# Lecture Notes: Building a Minibinder Against a DUF2577 Domain-Containing Protein

The target is the DUF2577 domain-containing protein from Desulfitobacterium, and the binder is a minibinder of 64 residues.

Target sequence: MEDNPFTTLLETMRGEAKGQIPTAYRLGKVVNTNPLKVSASGILLSGDDLLINAGIGERTETLSMSELSGDLTGTLHGDSANLAIAGGHLSAAARVKTSLAEDDTVLLLSLEDNQKFIVLCKVVSL

Starting binder sequence: SSLYDSIPGFVARVERRIAAGTITPETFDRKVEMFRRFDLEPQGDEEAERVFDAAVAALAARVR

Modelled complex:
């Protein structure tokens, strides 16, 4: 039997696919938020098992906004609000919370042969 | 990845943490459970399960 280079290539690709592509993603359910606990496949993941996308949780961001068009509220039509909206500019340190809540579904990325997971983001059903 | 690679990988990772003093019995138990659920149970390989059980027993004696 003569070896065919095309057949050899296909066998190599099949071997790599069978042996090398673990399930990289799975869904988890948030069981508790402080400390963070996530359930995946009936296993409760916590602490040492998890990394979290830095955009999840509380962080401080600097906001700089200009050309505000009267959206600094306290209303101007009959309620007493001392708001200055003359060509508005706002610069502030804001606390930004992208909070997880109990029962949220999250996307997990598997690491270290399923021994550690990154919590990438919250997902929702439409 | 095959269980013949994943089991030695599990052992090596635990051994490094034992040497570094960064693993507790509670964490060890959780890592064992994770390996059983995510890596062993989907394969259903009884011989691999026995090999893993033996490895866990040896490691458990070394975890405080």

Every structure and every binding effect described here is computed; none has been measured in a laboratory.

## 1. G9->N + F35->G + D39->S

This mutant combines G9->N in helix 1 with F35->G and D39->S in helix 2, and the modelled interaction gets stronger. D39 hydrogen-bonds to the target's N114; S39 keeps that bond and adds one to the backbone of the target's D113. N9 grazes D113, where G9 has no steady contact, while position 35 only brushes the target's Q115 before and after. Elsewhere, the binder's S6 now rests against D113, K31 against Q115 and M34 against I43. A neutral serine probably sits more easily beside acidic D113 than an aspartate does, but the three replacements share the credit. All three carry forward into the new parent sequence.

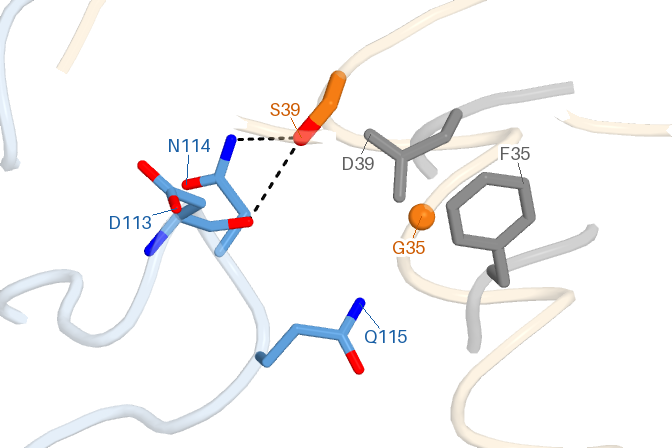
Close-up of D39->S and F35->G with target residues D113, N114 and Q115; the old side chains are gray, the new ones orange and the target's residues blue. In every panel, a dashed line is a polar contact in that particular model; the text follows the consensus of the predictions, so the two can differ.

## 2. F10->A + E33->S + G35->D + F38->L

Here F10->A in helix 1 joins E33->S, G35->D and F38->L in helix 2, and the result is a large predicted loss. In the parent sequence, F38 is buried among the target's R26, A40, S41, I43, L45, N114 and F117, and its backbone hydrogen-bonds to N114. F10 lies against Q115, E33 against I43, and G35 just brushes Q115. The model finds no reliable placement for the mutant, so its new contacts cannot be read. One likely factor is that alanine and leucine fill less space than the two phenylalanine rings. The parent sequence stays.

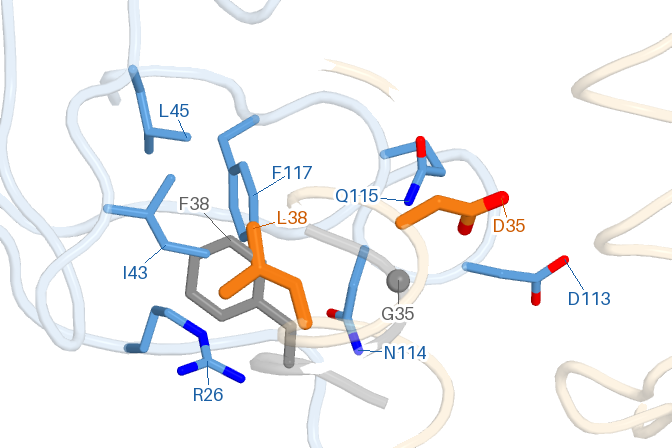
Close-up of F38->L and G35->D, laid onto the parent's pose, with target residues R26, I43, L45, D113, N114, Q115 and F117.

## 3. R13->Q + S39->D + D45->L

With R13->Q in helix 1, S39->D in helix 2 and D45->L in a loop, the mutant ranks far lower than the parent sequence. R13 forms a salt bridge with the target's D113, lies against E112 and hydrogen-bonds to the backbone of E112. S39 bonds to N114 and to the backbone of D113, whereas D45 has no steady contact. No dependable pose emerges for the mutant. Q13 removes a positive charge and D39 adds a negative one, which is probably unhelpful next to acidic D113. Nothing is carried forward.

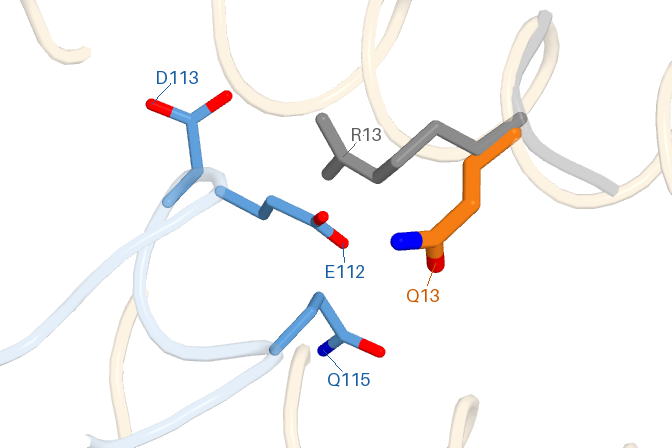
Close-up of R13->Q, laid onto the parent's pose, with target residues E112, D113 and Q115.

## 4. N9->G + S39->V

This pair, N9->G in helix 1 and S39->V in helix 2, is predicted to weaken binding. V39 still rests against the target's D113, but both hydrogen bonds made by S39 are gone, as they must be for a side chain that cannot form them. G9 gives up the light touch N9 has on D113. The losses spread: the binder's S6 no longer lies against D113, and the salt bridges from R13 to D113 and from K31 to D48 disappear. The two replacements are not separated, so neither takes the whole blame. The parent sequence is unchanged.

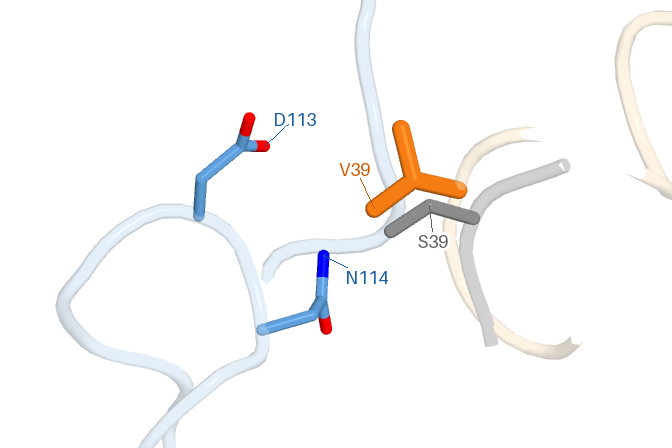
Close-up of S39->V with target residues D113 and N114.

## 5. S1->P + R13->K + R30->M + F38->Y

Four replacements, S1->P at the loop start, R13->K in helix 1, and R30->M and F38->Y in helix 2, bring a steep drop in the modelled interaction. Y38 keeps most of the packing of F38, losing only the target's L45, and adds a hydrogen bond to the backbone of A40. K13, though still positive, merely grazes E112 and D113. M30 brushes I43, L44 and D49; being uncharged, it cannot replace the salt bridge from R30 to D49, a plausible part of the loss. P1 trades a faint touch on I21 and P22 for one on D113. The binder's R17 and K31 also lose their salt bridges with D48. The parent sequence stands.

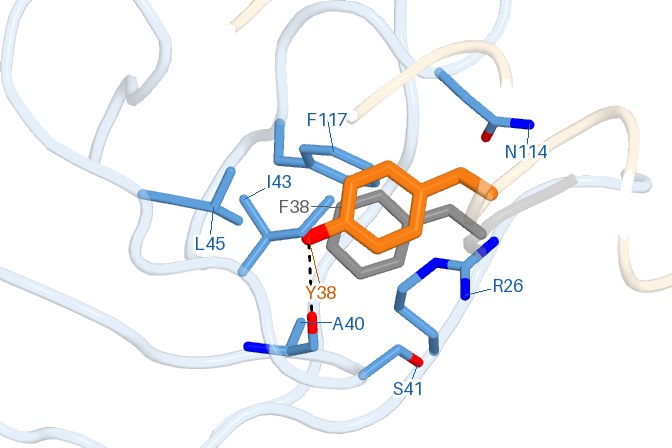
Close-up of F38->Y with target residues R26, A40, S41, I43, L45, N114 and F117.

## 6. N9->M + R17->Y + M34->V + E46->P

The mutant with N9->M and R17->Y in helix 1, M34->V in helix 2 and E46->P in helix 3 ranks far below the parent sequence. M34 sits against the target's I43, L45, D49, Q115 and F117, and R17 forms a salt bridge with D48. N9 has only a faint touch on D113, and E46 has no steady contact. The mutant's pose is too uncertain to show what replaces these. Tyrosine carries no positive charge to pair with D48, which may contribute. None of the four is kept.

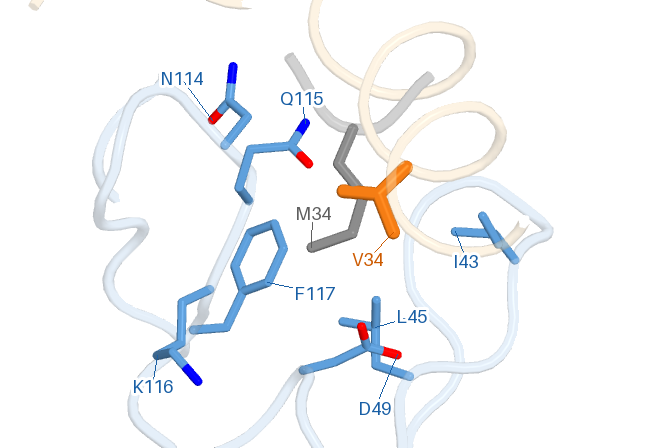
Close-up of M34->V with target residues I43, L45, D49, N114, Q115, K116 and F117.

## 7. F10->H + R17->K + E33->F + E46->W

Combining F10->H and R17->K in helix 1 with E33->F in helix 2 and E46->W in helix 3 gives another large predicted loss. The parent sequence has F10 against the target's Q115, R17 in a salt bridge with D48, and E33 against I43; E46 touches nothing steadily. The mutant has no trustworthy pose to compare. Histidine is smaller and more polar than phenylalanine, so it may pack less well at position 10. K17 preserves the positive charge, so loss of charge there is not the explanation. The parent sequence remains in place.

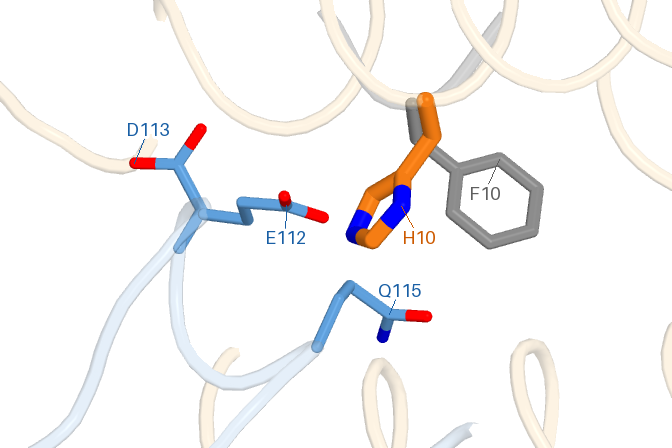
Close-up of F10->H, laid onto the parent's pose, with target residues E112, D113 and Q115.

## 8. L3->E + R13->E + S39->E

Three glutamates enter, L3->E and R13->E in helix 1 and S39->E in helix 2, and the mutant ranks lower. E39 keeps the hydrogen bond to the target's N114 and lies against D113, but now sets like charge beside like. E13 has no steady contact, so everything R13 does at E112 and D113 is lost. Position 3 touches nothing steadily in either version. The binder's K31 also loses its salt bridge with D48 and its side-chain hydrogen bond to the backbone of Q115. Repulsion between acids is a reasonable partial explanation. The parent sequence stays.

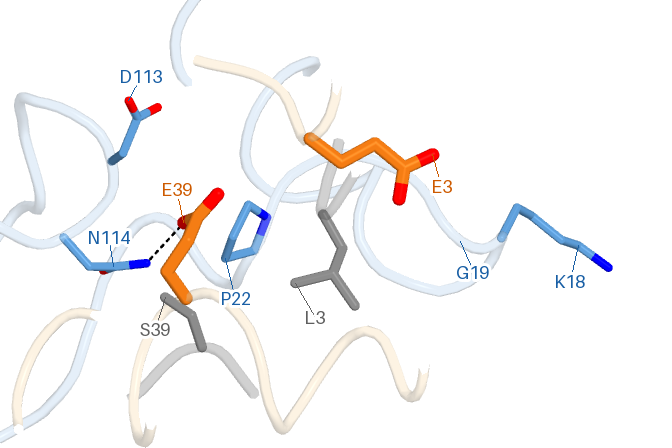
Close-up of S39->E and L3->E with target residues K18, G19, P22, D113 and N114.

## 9. F10->N + R13->H + T27->V + K31->H

With F10->N and R13->H in helix 1 and T27->V and K31->H in helix 2, the modelled interaction becomes much weaker. K31 is busy in the parent sequence: it has salt bridges with the target's D48 and D49, lies against Q115, and hydrogen-bonds there through both its side chain and its backbone. F10 lies against Q115, R13 engages E112 and D113, and T27 grazes D48. The mutant's placement is unresolved. Histidine is mostly uncharged at neutral pH, so it is probably a poorer partner for these acids than lysine or arginine. No replacement is retained.

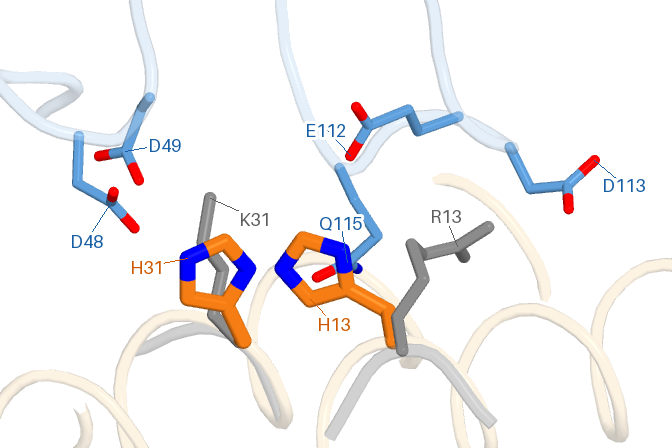
Close-up of K31->H and R13->H, laid onto the parent's pose, with target residues D48, D49, E112, D113 and Q115.

## 10. A12->R + R37->T + A61->P

This mutant, with A12->R in helix 1, R37->T in helix 2 and A61->P in helix 3, ranks level with the parent sequence. T37 lies against the target's I43 just as R37 does, and positions 12 and 61 have no steady contact before or after. The one addition is a salt bridge from the binder's R13 to E112. So little changes at the interface that a flat result is unsurprising. The parent sequence is kept as it was, without these replacements.

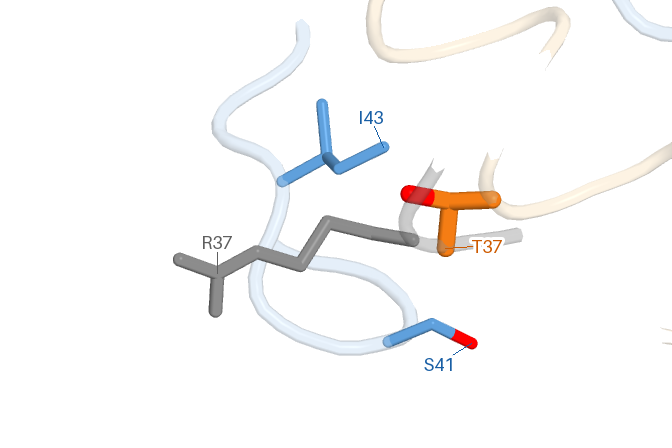
Close-up of R37->T with target residues S41 and I43.

## 11. A12->R + T24->S + R37->T + E46->P

A12->R in helix 1 and R37->T in helix 2 return, now with T24->S in a loop and E46->P in helix 3, and this time there is a predicted gain. T37 again keeps the contact with the target's I43, and the other three positions touch nothing steadily in either version. The contacts therefore do not explain the improvement. Compared with the previous mutant, T24->S and E46->P are added and A61->P is absent, so no single replacement is isolated. All four enter the new parent sequence.

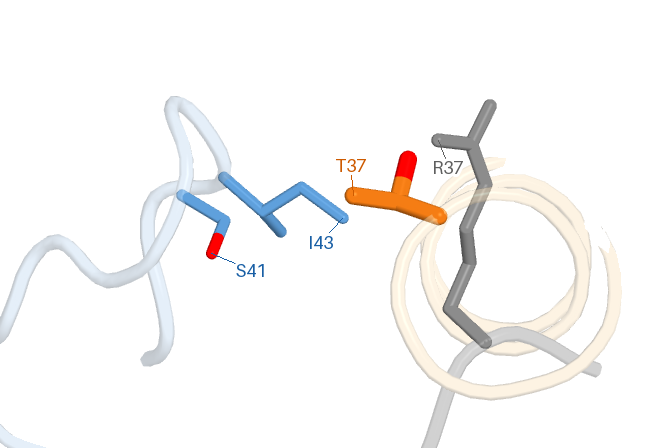
Close-up of R37->T with target residues S41 and I43.

## 12. R30->H + E41->R

Both replacements, R30->H and E41->R, lie in helix 2, and together they are predicted to strengthen binding. H30 exchanges the salt bridge and packing of R30 on the target's D49 for a hydrogen bond to the same residue. R41, like E41, has no steady contact. Nearby, the binder's T37 now also rests against S41, while M34 loses its contact with I43. These mixed changes give no clear reason for the gain, and the pair is not separated. H30 and R41 join the parent sequence.

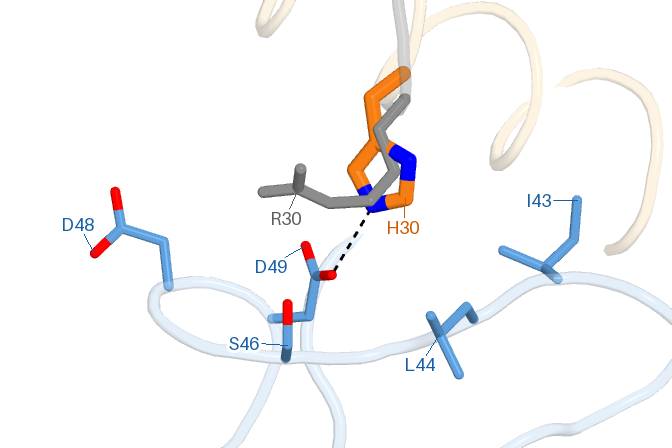
Close-up of R30->H with target residues I43, L44, S46, D48 and D49.

## 13. H30->A + K31->Y + T37->Q + F38->D

Four helix 2 replacements, H30->A, K31->Y, T37->Q and F38->D, produce a severe predicted loss. In the parent sequence, H30 hydrogen-bonds to the target's D49, the backbone of K31 bonds to Q115, T37 lies against S41 and I43, and F38 fills its large pocket of contacts. The model offers no convincing pose for the mutant. A charged aspartate is likely a poor substitute for phenylalanine beside the greasy I43, L45 and F117. The parent sequence is retained.

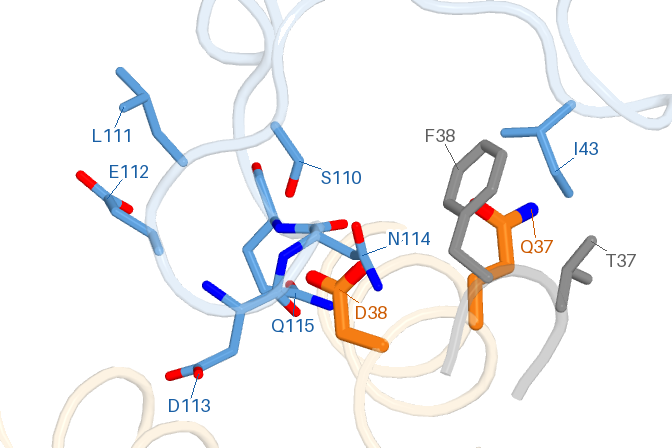
Close-up of F38->D and T37->Q, laid onto the parent's pose, with target residues I43, S110, L111, E112, D113, N114 and Q115.

## 14. S1->P + N9->L + T37->R

S1->P at the loop start, N9->L in helix 1 and T37->R in helix 2 together rank far lower. R37 makes a hydrogen bond to the backbone of the target's S41 and still lies against I43, though it gives up packing on S41. L9 only skims D113, where N9 has a hydrogen bond; leucine's side chain cannot make one, which may matter. P1 lightly touches K18, and the binder's S39 loses its bond to the backbone of D113. The parent sequence does not change.

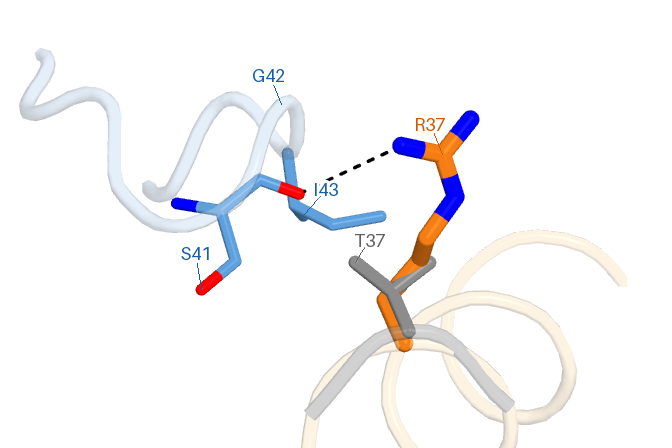
Close-up of T37->R with target residues S41, G42 and I43.

## 15. S1->M + F38->R + S39->Y

For S1->M at the loop start with F38->R and S39->Y in helix 2, the prediction is a large loss. F38 and S39 are neighbours with different jobs: F38 fills the mostly hydrophobic patch around the target's I43, L45 and F117, while S39 hydrogen-bonds to N114 and the backbone of D113. S1 has no steady contact. The mutant's own contacts cannot be trusted, as its pose is unsettled. Charged arginine probably suits that patch less well than an aromatic ring. The parent sequence carries on.

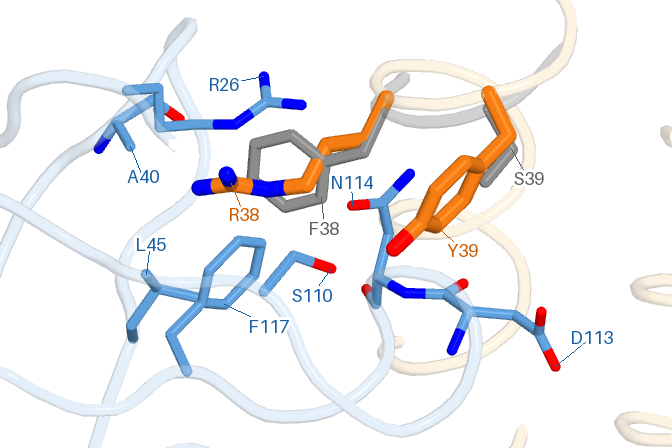
Close-up of F38->R and S39->Y, laid onto the parent's pose, with target residues R26, A40, L45, S110, D113, N114 and F117.

## 16. N9->D + R13->Y + E33->R

N9->D and R13->Y in helix 1, with E33->R in helix 2, are predicted to weaken binding. D9 lies against the target's D113, but the hydrogen bond from N9 is replaced by like charges in close quarters. Y13 rests against E112 and Q115 without the salt bridge or hydrogen bond of R13, and R33 only grazes I43. The binder's S6 loses both its hydrogen bond to D113 and its packing there. Less favourable charge around D113 is a likely contributor. The parent sequence holds.

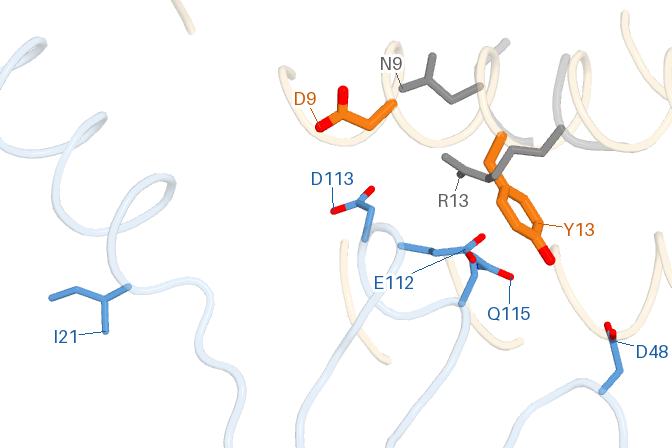
Close-up of R13->Y and N9->D with target residues I21, D48, E112, D113 and Q115.

## 17. N9->L + F10->Y

Two adjacent helix 1 replacements, N9->L and F10->Y, cause a large drop in rank. L9 just skims the target's D113, losing the hydrogen bond of N9. Y10 is reduced to a slight touch on Q115, which F10 packs against firmly. Tyrosine is still aromatic but more polar, and that may suit this spot less well. Since both residues change, their shares of the loss remain unknown. Neither is adopted.

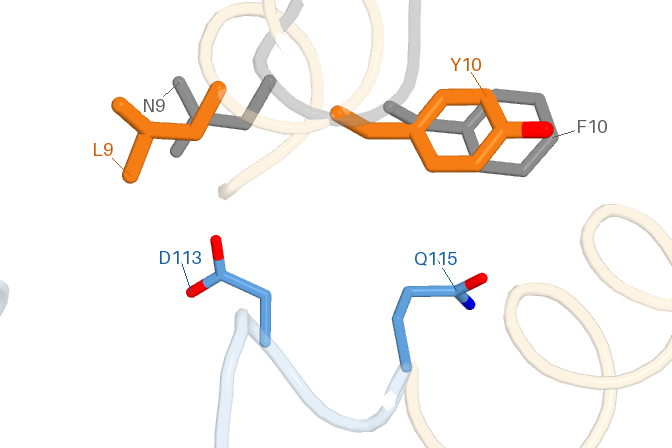
Close-up of F10->Y and N9->L with target residues D113 and Q115.

## 18. F38->A + S39->Y

With F38->A and S39->Y side by side in helix 2, the modelled interaction gets far weaker. A38 keeps packing only on the target's N114, probably because its side chain is too small to fill the space of phenylalanine. Y39 keeps the hydrogen bond to the backbone of D113 and gains one to Q115, but loses the bond to N114. H30 picks up a hydrogen bond to the backbone of L44. Against that, the binder's S6, N9 and R13 all lose contacts with D113. The parent sequence stays as it is.

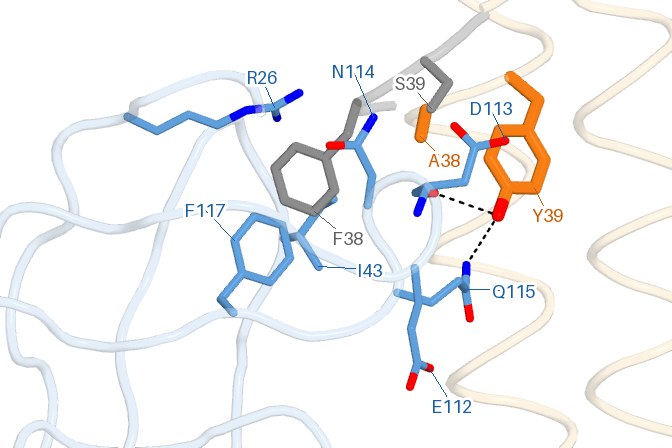
Close-up of F38->A and S39->Y with target residues R26, I43, E112, D113, N114, Q115 and F117.

## The final design

The best design is the parent sequence set by R30->H + E41->R. It carries nine replacements relative to the start, G9->N, A12->R, T24->S, R30->H, F35->G, R37->T, D39->S, E41->R and E46->P, and its predicted gain over that start is large.

Final binder sequence: SSLYDSIPNFVRRVERRIAAGTISPETFDHKVEMGRTFSLRPQGDPEAERVFDAAVAALAARVR

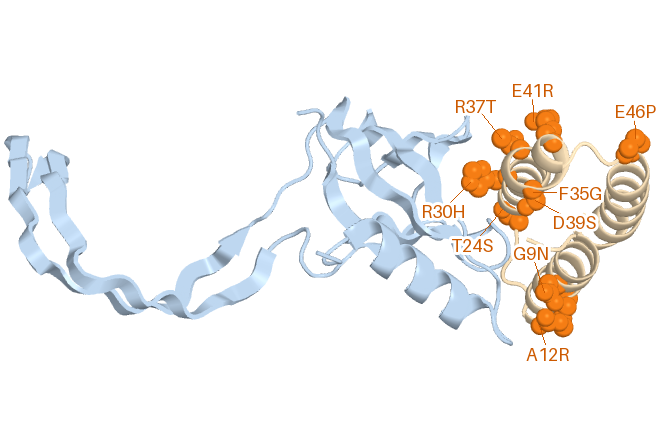
The whole final complex, with the target pale blue, the binder pale orange, and the side chains that differ from the start shown as orange spheres.

## What this target wants from a binder

The predictions favor an aromatic, hydrophobic anchor at position 38, set among the target's I43, L45 and F117. Y, L, A, D and R there all appear in mutants with large predicted losses, always alongside other replacements. F10 against Q115 shows the same pattern with A, H, N and Y. M34 supports this surface too, though only V is tested in its place.

Around the target's acidic residues, the predictions favor positive charge: R13 near E112 and D113, R17 near D48, and K31 near D48 and D49. Charge alone may not suffice, since mutants with K13 or K17 also rank far lower. Position 30 accepts histidine beside D49, at least together with E41->R, while M and A occur only in much weaker mutants.

Next to D113 and N114, small or medium neutral polar side chains do best: S39 and N9. The designs to avoid here put an acid beside D113, or a side chain at position 9 that cannot hydrogen-bond. Bulky Y39 also appears only in losing combinations.

T37 serves well against S41 and I43. E33 lies against I43, and S, F and R there all come with losses, for reasons the contacts leave open. Finally, R12, S24, R41 and P46 accompany gains without steady contacts of their own, so their individual value remains uncertain.